Researcher: The target is a bacterial DUF1330 domain-containing protein: MEENHQNINKEGLAVLSTFDESTPVFMLNYLNYKEQVSSTGKTGKETYKEYMKAAFPFFQKIEAEIIFKGKPMTTIIGPSEEKLWDEVLIVKYANKNEFFKLMQFKEYPRELRASALSDSRLICCKL

The starting binder is an antibody Fv: VH: QVQLVQSGAEVKKPGASVKVSCKASGYDVLLYPHNWMRQAPGQGLEWMGWIHEAFGGEKYADKFQGRVTFTLDTSISTAYMELSRLRSDDTAVYYCARGRYGGSNGIAYWGQGTLVTVSS VL: DVVMTQSPLSLPVTLGQPASISCRSSQSLDNPDNEYMDHWYLQKPGQSPQLLIYKKSNQESGVPDRFSGSGSGTDFTLKISRVEAEDVGVYYCMQVLDWYATFGQGTKLEIK

Here is the predicted structure of the unmutated complex.
């Protein structure tokens, strides 16, 4: 099974672990949805909605918030023929430890998220 | 600067419905959970449920399941609670409130409350 | 259903003295992925509730240091190290477990 866009990057986590304990962390999600999830017959977008609903109880246990959710519409600067992501989601975590808490929940719906996506990025930013 | 301003007091007859509005400012209602509570005269607080549009979820307390509906109108930054088949024991002050973060780690921002009186 | 029991329900206190309010849940936490979420609110006369303590022991912004929370399992405590006149009102604990929030009955704090 080839899931490059879903692999966790150890080097990226090591960089995150060096952030100051109080520094807010911004996780930029770039999402491309599958047209259909073969096991259920649902679209990737519908499946990602189910994932978000299943994930919400875990977000209730940490200090995080969605600060942006939107559909890319057009390229203003750059190659005009390049395919856009289906959705961009930005989640702000109060600090790195709040993100690490989320990663450690045994029952977090990781496979449901993965099943919805044909391509993705999760990029860590700070101010 | 986060504010929640609720609609005014209402008087209803048993069997009717009521829809309480909660106008939000200082944040995007799409991105935060909204909780609804009530407080009967002389009684304690009672949680009715929550809605979170961005997570696509809602939860109603079992006591209210089937009688209550939460909605959002993002174009006017307003949350709504509608309670149907009203009874006299539904007389209470109803509160809307927003959680501290996008999750519900504690309910930090409260509306002023809306008195709903159910009497014949 | 989960029942949250507060004690005492009425708490007369002399100014400057400590106060303590306990909150007990009828349902134990046994899922290791869950963290027991206890929150405390003060409702001053004629006002909406205000958050004091979230997630057992974290003070909300602007809450005086004299307020502290503690506890584990099903038992939680709110303490006021030195009661001031502005602390009068009804205190509520709230437990959140598996998407559900449940309030205690309230504790009315009054100055003797």
């Amino acid at each position: 099974m080839e899931e490059n866009h879903q692999n966790i990057n150890k080097e990226g986590l090591a960089v995150l672990s060096t952030f100051d304990e109080s520094t807010p962390v911004f996780m930029l999600n770039y999402l491309n949805y599958k047209e259909q999830v073969s096991s259920t017959g649902k679209t990737g977008k519908e499946t990602y909605k189910e994932y978000m609903k299943a994930a919400f109880p875990f977000f209730q246990k940490i200090e995080a918030e969605i600060i942006f959710k939107g559909k890319p519409m057009t390229t203003i600067i750059g190659p005009s023929e390049e395919k856009l992501w289906d959705e961009v989601l930005i989640v702000k975590y109060a600090n790195k430890n709040e993100f690490f808490k989320l990663m450690q929940f045994k029952e977090y719906p990781r496979e449901l998220r993965a099943s919805a996506l044909s391509d993705s990025r999760l990029i860590c930013c700070k101010l | 600067q986060v504010q929640l301003v609720q609609s005014g007091a209402e008087v209803k007859k048993p069997g009717a419905s009521v829809k309480v509005s909660c106008k939000a400012s200082g944040y995007d209602v799409l991105l935060y959970p909204h909780n609804w509570m009530r407080q009967a005269p002389g009684q304690g607080l009672e949680w009715m449920g929550w809605i979170h549009e961005a997570f696509g979820g809602e939860k109603y307390a079992d006591k209210f399941q089937g009688r209550v509906t939460f909605t959002l109108d993002t174009s006017i930054s307003t949350a709504y609670m509608e309670l149907s088949r009203l009874r006299s024991d539904d007389t209470a002050v109803y509160y809307c409130a927003r959680g501290r973060y996008g999750g519900s780690n504690g309910i930090a921002y409260w509306g002023q409350g809306t008195l709903v009186t159910v009497s014949s | 259903d989960v029942v949250m029991t507060q004690s005492p329900l009425s708490l007369p206190v002399t100014l400057g003295q400590p106060a303590s309010i306990s909150c007990r849940s009828s349902q134990s936490l046994d899922n290791p992925d869950n963290e027991y979420m206890d929150h405390w609110y003060l409702q001053k006369p004629g006002q909406s509730p205000q958050l004091l303590i979230y997630k057992k022991s974290n003070q909300e912004s602007g809450v005086p240091d004299r307020f502290s929370g503690s506890g584990s399992g099903t038992d939680f405590t709110l303490k006021i190290s030195r009661v001031e006149a502005e602390d009068v009102g009804v205190y509520y604990c709230m437990q959140v477990l598996d998407w559900y929030a449940t309030f205690g009955q309230g504790t009315k704090l009054e100055i003797k």

Where do they meet?

Modeller: At a helical stretch of the target bearing hydrophobic M52, F56 and F59, then a short loop with acidic E63, then a strand from A64 to K69. Binder residues are marked heavy or light, and numbering is sequential along each chain. All structures and binding effects here are predictions, with no binder made or measured.

Researcher: How does the first round go, with heavy S104H and light D33Y?

Modeller: It is inferior by the score to the parent, meaning the best design so far. Heavy S104 originally rests against Q60, while light D33 contacts F105 and hydrogen-bonds with K61 and the backbone of K106 and E107. Larger rings may not fit, but the variant has no reliable pose.

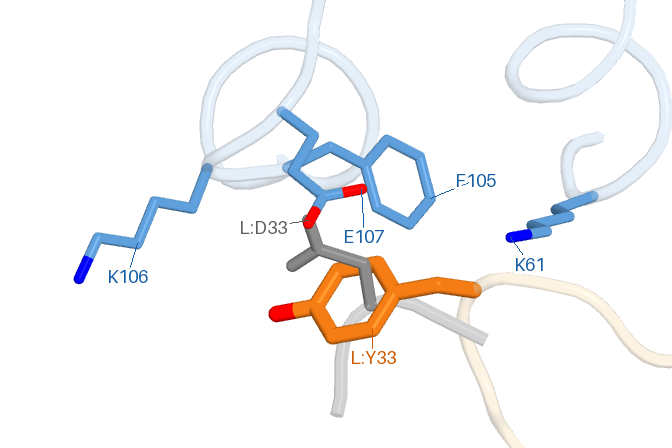
Light D33Y is shown near K61, F105, K106 and E107, with the old side chain gray, the new orange and target residues blue. In every panel, a dashed line is a polar contact in that particular model; the text goes by what most predictions agree on, which may be fewer bonds.

Researcher: What about heavy F55M with light D33W?

Modeller: The pair is inferior, and its placement uncertain. The parent's heavy F55 nestles among M52, F56, F59 and I66. Flexible methionine may fill that patch less well than a ring, though either change could be responsible.

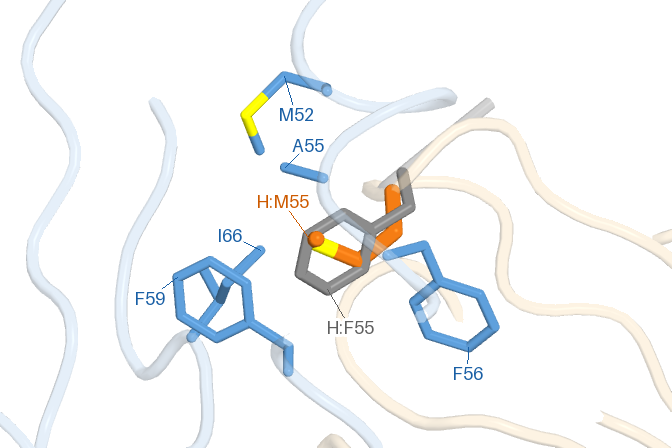
Heavy F55M is shown with M52, F56, F59 and I66.

Researcher: And heavy N105E with light D33W?

Modeller: Also inferior, with no dependable pose. Heavy N105 hydrogen-bonds to the I62 backbone in the parent. Glutamate lacks asparagine's side-chain donor and may repel E63, but its effect cannot be separated from the tryptophan's.

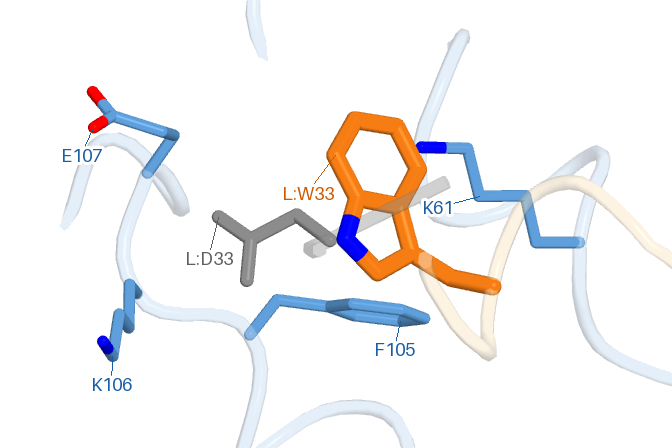
Light D33W is overlaid on the parent's pose near K61, F105, K106 and E107.

Researcher: What comes of heavy G56D and light D33Q?

Modeller: By the score, an inferior design. Heavy G56 only grazes K53 in the parent, and the new contacts are unresolved. Losing glycine's flexibility or the short aspartate's hydrogen bonds could matter.

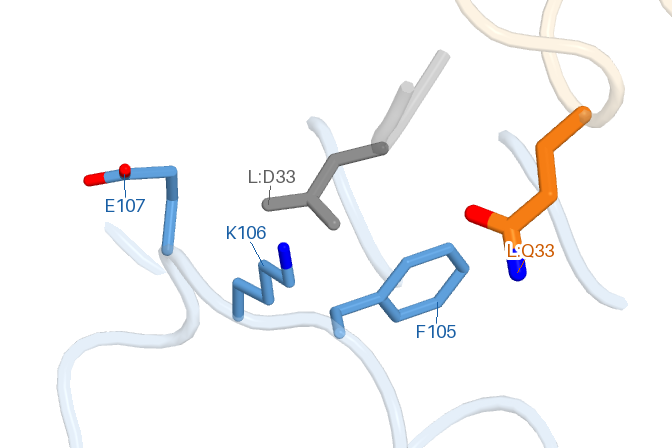
Light D33Q is overlaid on the parent's pose beside F105, K106 and E107.

Researcher: How does heavy G103V fare alone?

Modeller: It is inferior. The glycine lies close to F56, F59, Q60 and A64, so branched valine may crowd the site, though no trustworthy pose confirms this.

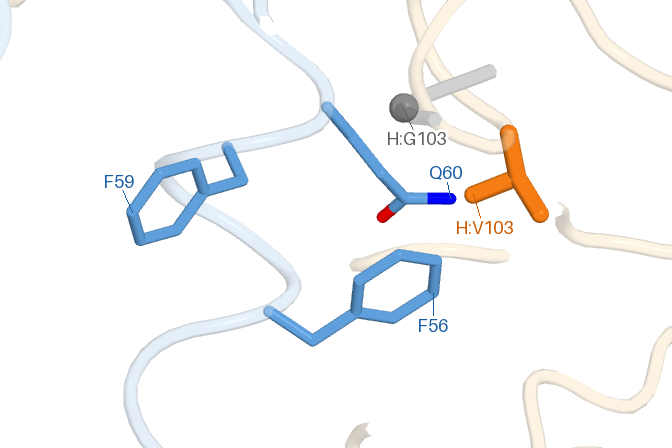
Heavy G103V is overlaid on the parent's pose near F56, F59 and Q60.

Researcher: And heavy H52L with light Y54G?

Modeller: They are about level with the parent, which stays. Leucine keeps histidine's contact with F56, while glycine gives up a faint touch on E63. The pose shifts, gaining contact with K69 and a salt bridge to K61, but losing packing at Q60 and E63 and a backbone bond to K53. These may cancel.

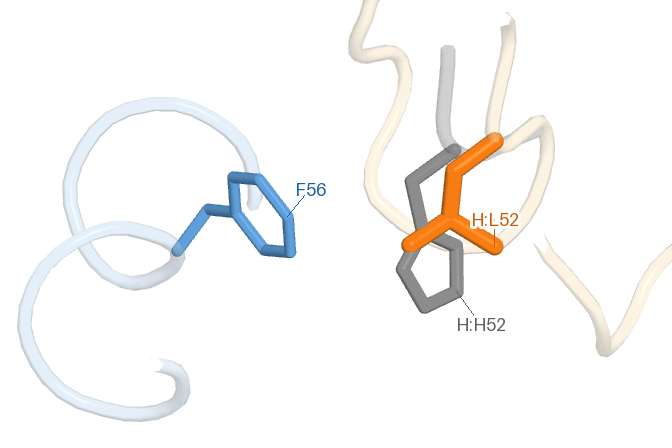
Heavy H52L is shown beside F56.

Researcher: What does heavy N105W do?

Modeller: The score is essentially unchanged, so it is not kept. Tryptophan retains the hydrogen bond to the I62 backbone, adds one to that of Q60, and leans on I62 and E63. Possibly offsetting this, heavy F55 loses its backbone bond to K53 and heavy S104 its contact with Q60.

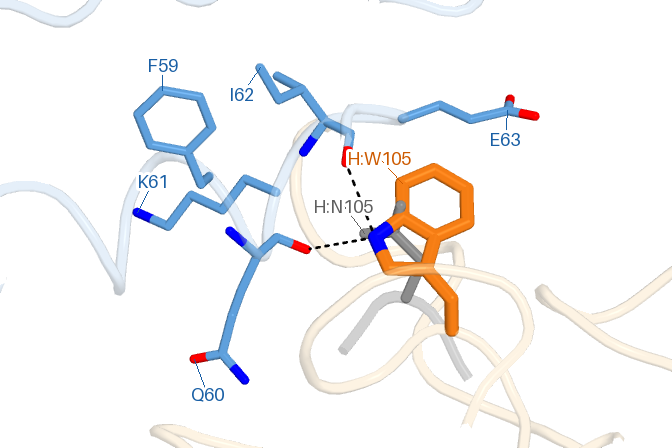
Heavy N105W is shown along F59 to E63.

Researcher: And light D33M by itself?

Modeller: It is inferior, with no clear pose. This round isolates the position: methionine cannot reproduce aspartate's side-chain hydrogen bonds, and a need for a short polar group beside K106 and E107 would fit every replacement tried here.

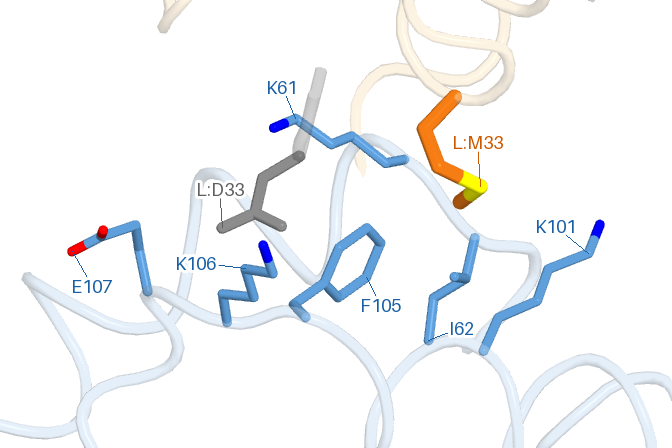
Light D33M is overlaid on the parent's pose near K61, F105, K106 and E107.

Researcher: What about heavy F55Y with heavy G56S?

Modeller: That combination is inferior and cannot be placed with confidence. Tyrosine may push a hydroxyl into the hydrophobic patch, or serine may restrict the loop near K53.

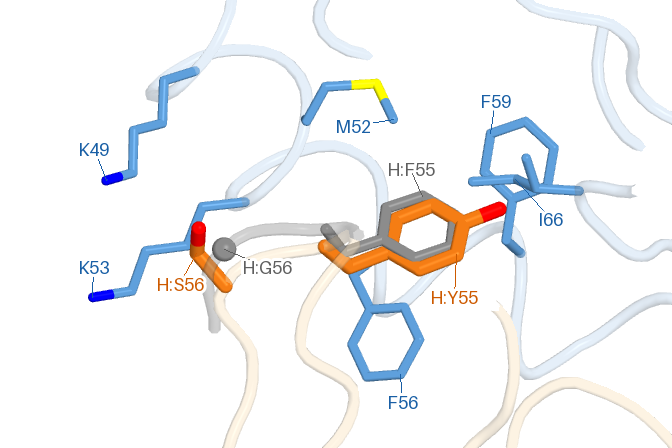
Heavy F55Y and heavy G56S are shown with M52, K53, F56, F59 and I66.

Researcher: How does heavy G57V fare?

Modeller: It is superior by the score and becomes the parent. Where glycine merely brushes K53, valine lies against both K53 and F56. It probably extends the hydrophobic contact over the helix, since lysine's long stem is also nonpolar.

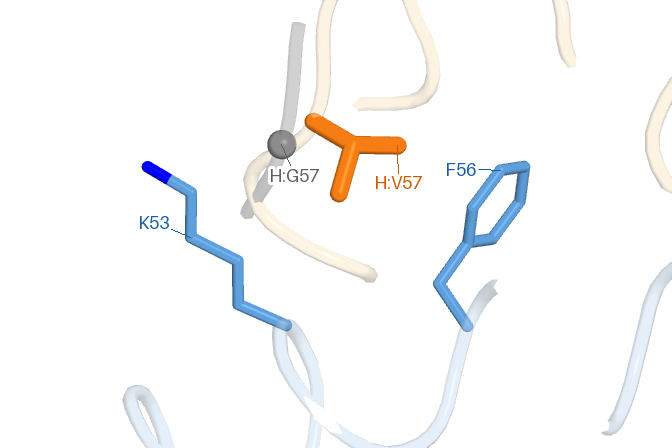
Heavy G57V is shown with K53 and F56.

Researcher: And heavy Y101S with light Y36S?

Modeller: The pair is superior, and both carry forward. Heavy Y101's packing against E63 and E65 shrinks to a faint touch on E65, while light position 36 has no stable contact either way. In the shifted pose, the heavy G102 backbone hydrogen-bonds to E65 and heavy L30 reaches K69, although heavy Y32 and heavy H52 lose packing. Less bulk may let the loop approach the strand, but neither change is isolated.

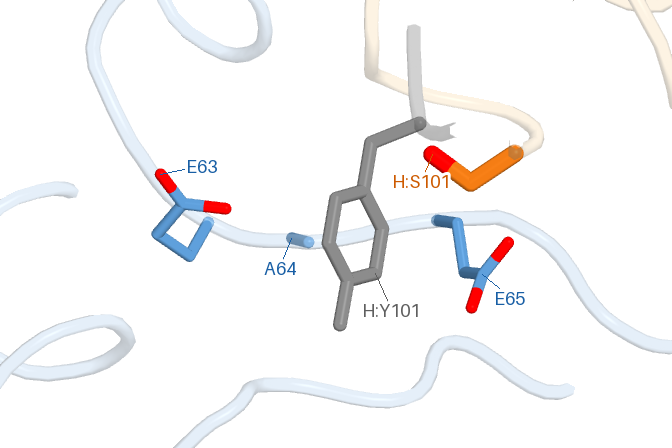
Heavy Y101S is shown with E63, A64 and E65.

Researcher: What follows from heavy G102S and light N34G?

Modeller: An inferior design. Serine contacts E65 and I66 and bonds to the I66 backbone, replacing glycine's backbone bond to E65. Heavy Y32 and heavy H52 regain contacts, heavy L30 leaves K69, and light position 34 is disengaged in both designs. The lost bond may matter, but the contacts give no clear answer.

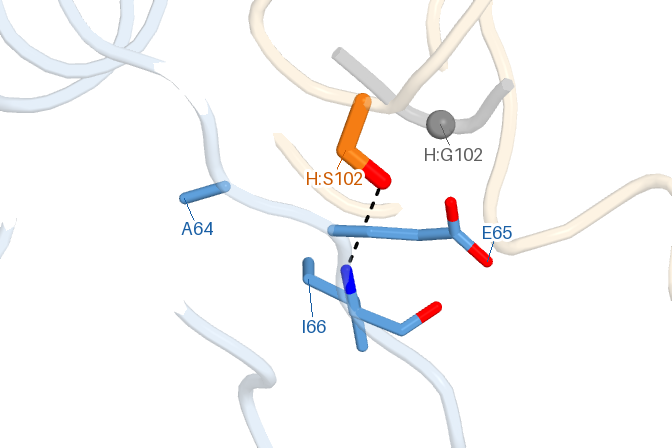
Heavy G102S is shown with A64, E65 and I66.

Researcher: What about heavy Y32H with heavy P33T?

Modeller: By the score they are superior, and both enter the parent. Neither old residue holds the target steadily, and the new ones only skim E65 and F56, respectively. The benefit is probably indirect: heavy R100 gains a salt bridge to E63, heavy G102 pairs backbone to backbone with A64, and heavy H52 returns to F56, though heavy L31 leaves F68.

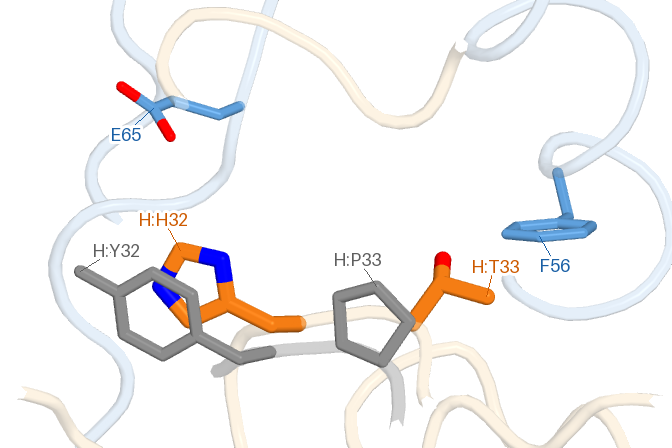
Heavy P33T and heavy Y32H are shown with F56 and E65.

Researcher: How does heavy G103V fare on this parent?

Modeller: It is inferior again. Glycine lightly touches E63 to E65, whereas valine presses against F56, F59 and Q60 and bonds to Q60 through its backbone. However, heavy G102 loses its pairing with A64, suggesting that added bulk disturbs the loop's fit.

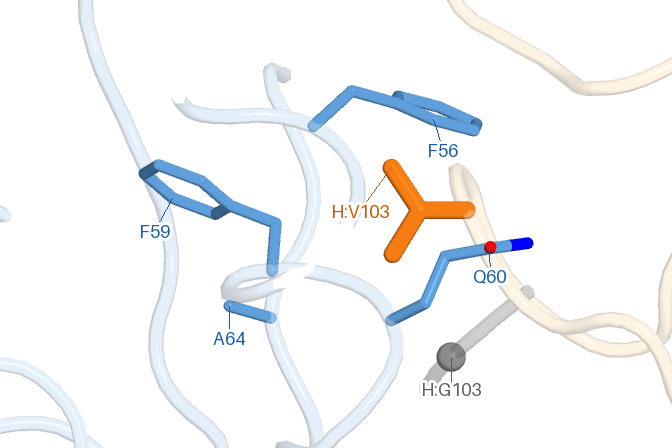
Heavy G103V is shown near F56, F59, Q60 and A64, with the old binder overlaid on the new pose.

Researcher: And heavy V29I?

Modeller: It roughly ties, so the parent stays. Neither side chain engages the target consistently, which fits a neutral swap.

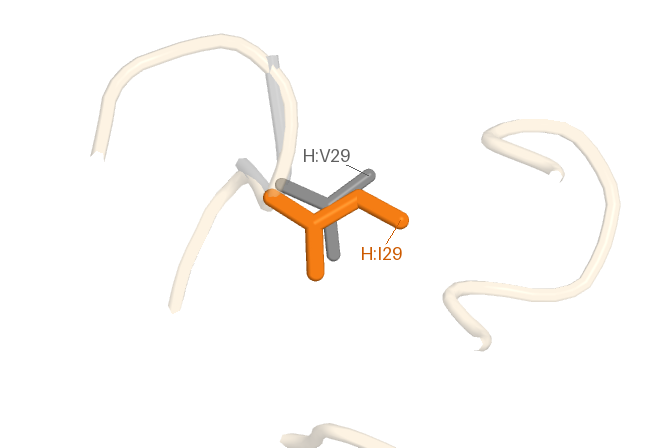
Heavy V29I is shown with no target residue close enough to draw.

Researcher: What do light P32D and light K56A do?

Modeller: Together they are inferior. Neither position has a lasting contact before or after, but both changes make the binder more negative. Light E35 ends up near the like-charged E63, and the heavy R100 salt bridge and A64 pairing disappear. That probably outweighs light W99's new contact with Q60.

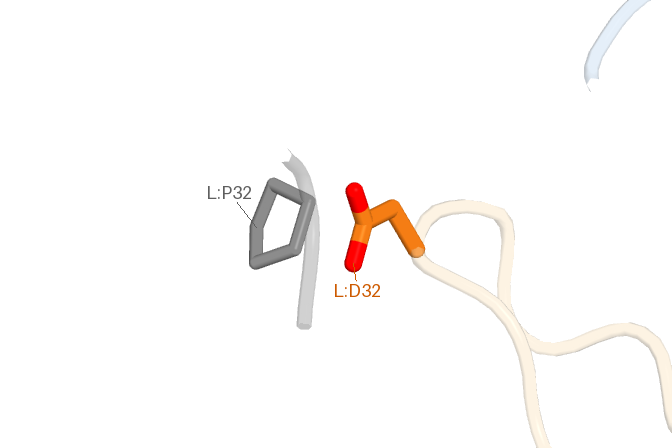
Light P32D is shown without any nearby target residue.

Researcher: And light D30V with light E60L?

Modeller: This round is inferior by the score. Neither position holds the target in either design, yet heavy R100 loses E63 and heavy G102 loses its bond to E65, while heavy L31 regains F68. An indirect effect on loop placement is plausible.

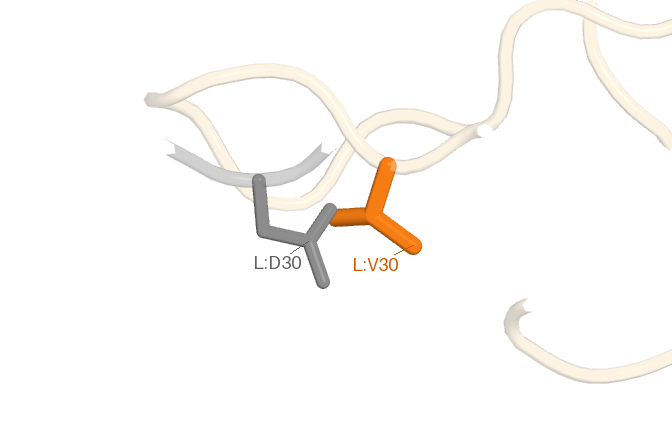
Light D30V is shown with no target residue in range.

Researcher: Which design is best overall?

Modeller: The one carrying heavy Y32H, heavy P33T, heavy G57V, heavy Y101S and light Y36S. It is far superior to the start by the score, with a confidently predicted interface: VH: QVQLVQSGAEVKKPGASVKVSCKASGYDVLLHTHNWMRQAPGQGLEWMGWIHEAFGVEKYADKFQGRVTFTLDTSISTAYMELSRLRSDDTAVYYCARGRSGGSNGIAYWGQGTLVTVSS VL: DVVMTQSPLSLPVTLGQPASISCRSSQSLDNPDNESMDHWYLQKPGQSPQLLIYKKSNQESGVPDRFSGSGSGTDFTLKISRVEAEDVGVYYCMQVLDWYATFGQGTKLEIK

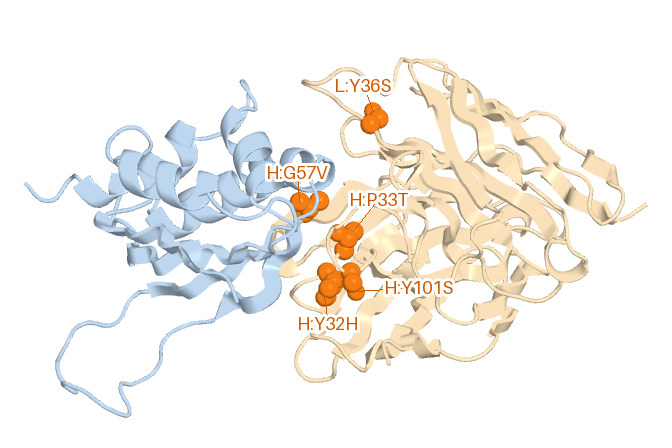
The final complex shows the target pale blue and the binder pale orange, with side chains that differ from the start as orange spheres.

Researcher: What does this target want from a binder?

Modeller: The predictions favor aromatic and nonpolar cover around F56, supplied by heavy W50, heavy H52, heavy F55, heavy V57 and light W99, with heavy L31 against I66 and I67. They favor positive partners for E63, namely heavy R100 and light K55. Small residues at heavy positions 101 to 103 appear to let the heavy G102 backbone bond with A64 and E65.

They disfavor valine at heavy position 103, and changes that trade those polar bonds for extra packing or bring negative charge near E63. Light D33 is safest kept: every variant replacing it is inferior to the starting design, although it is not among the final design's main contacts.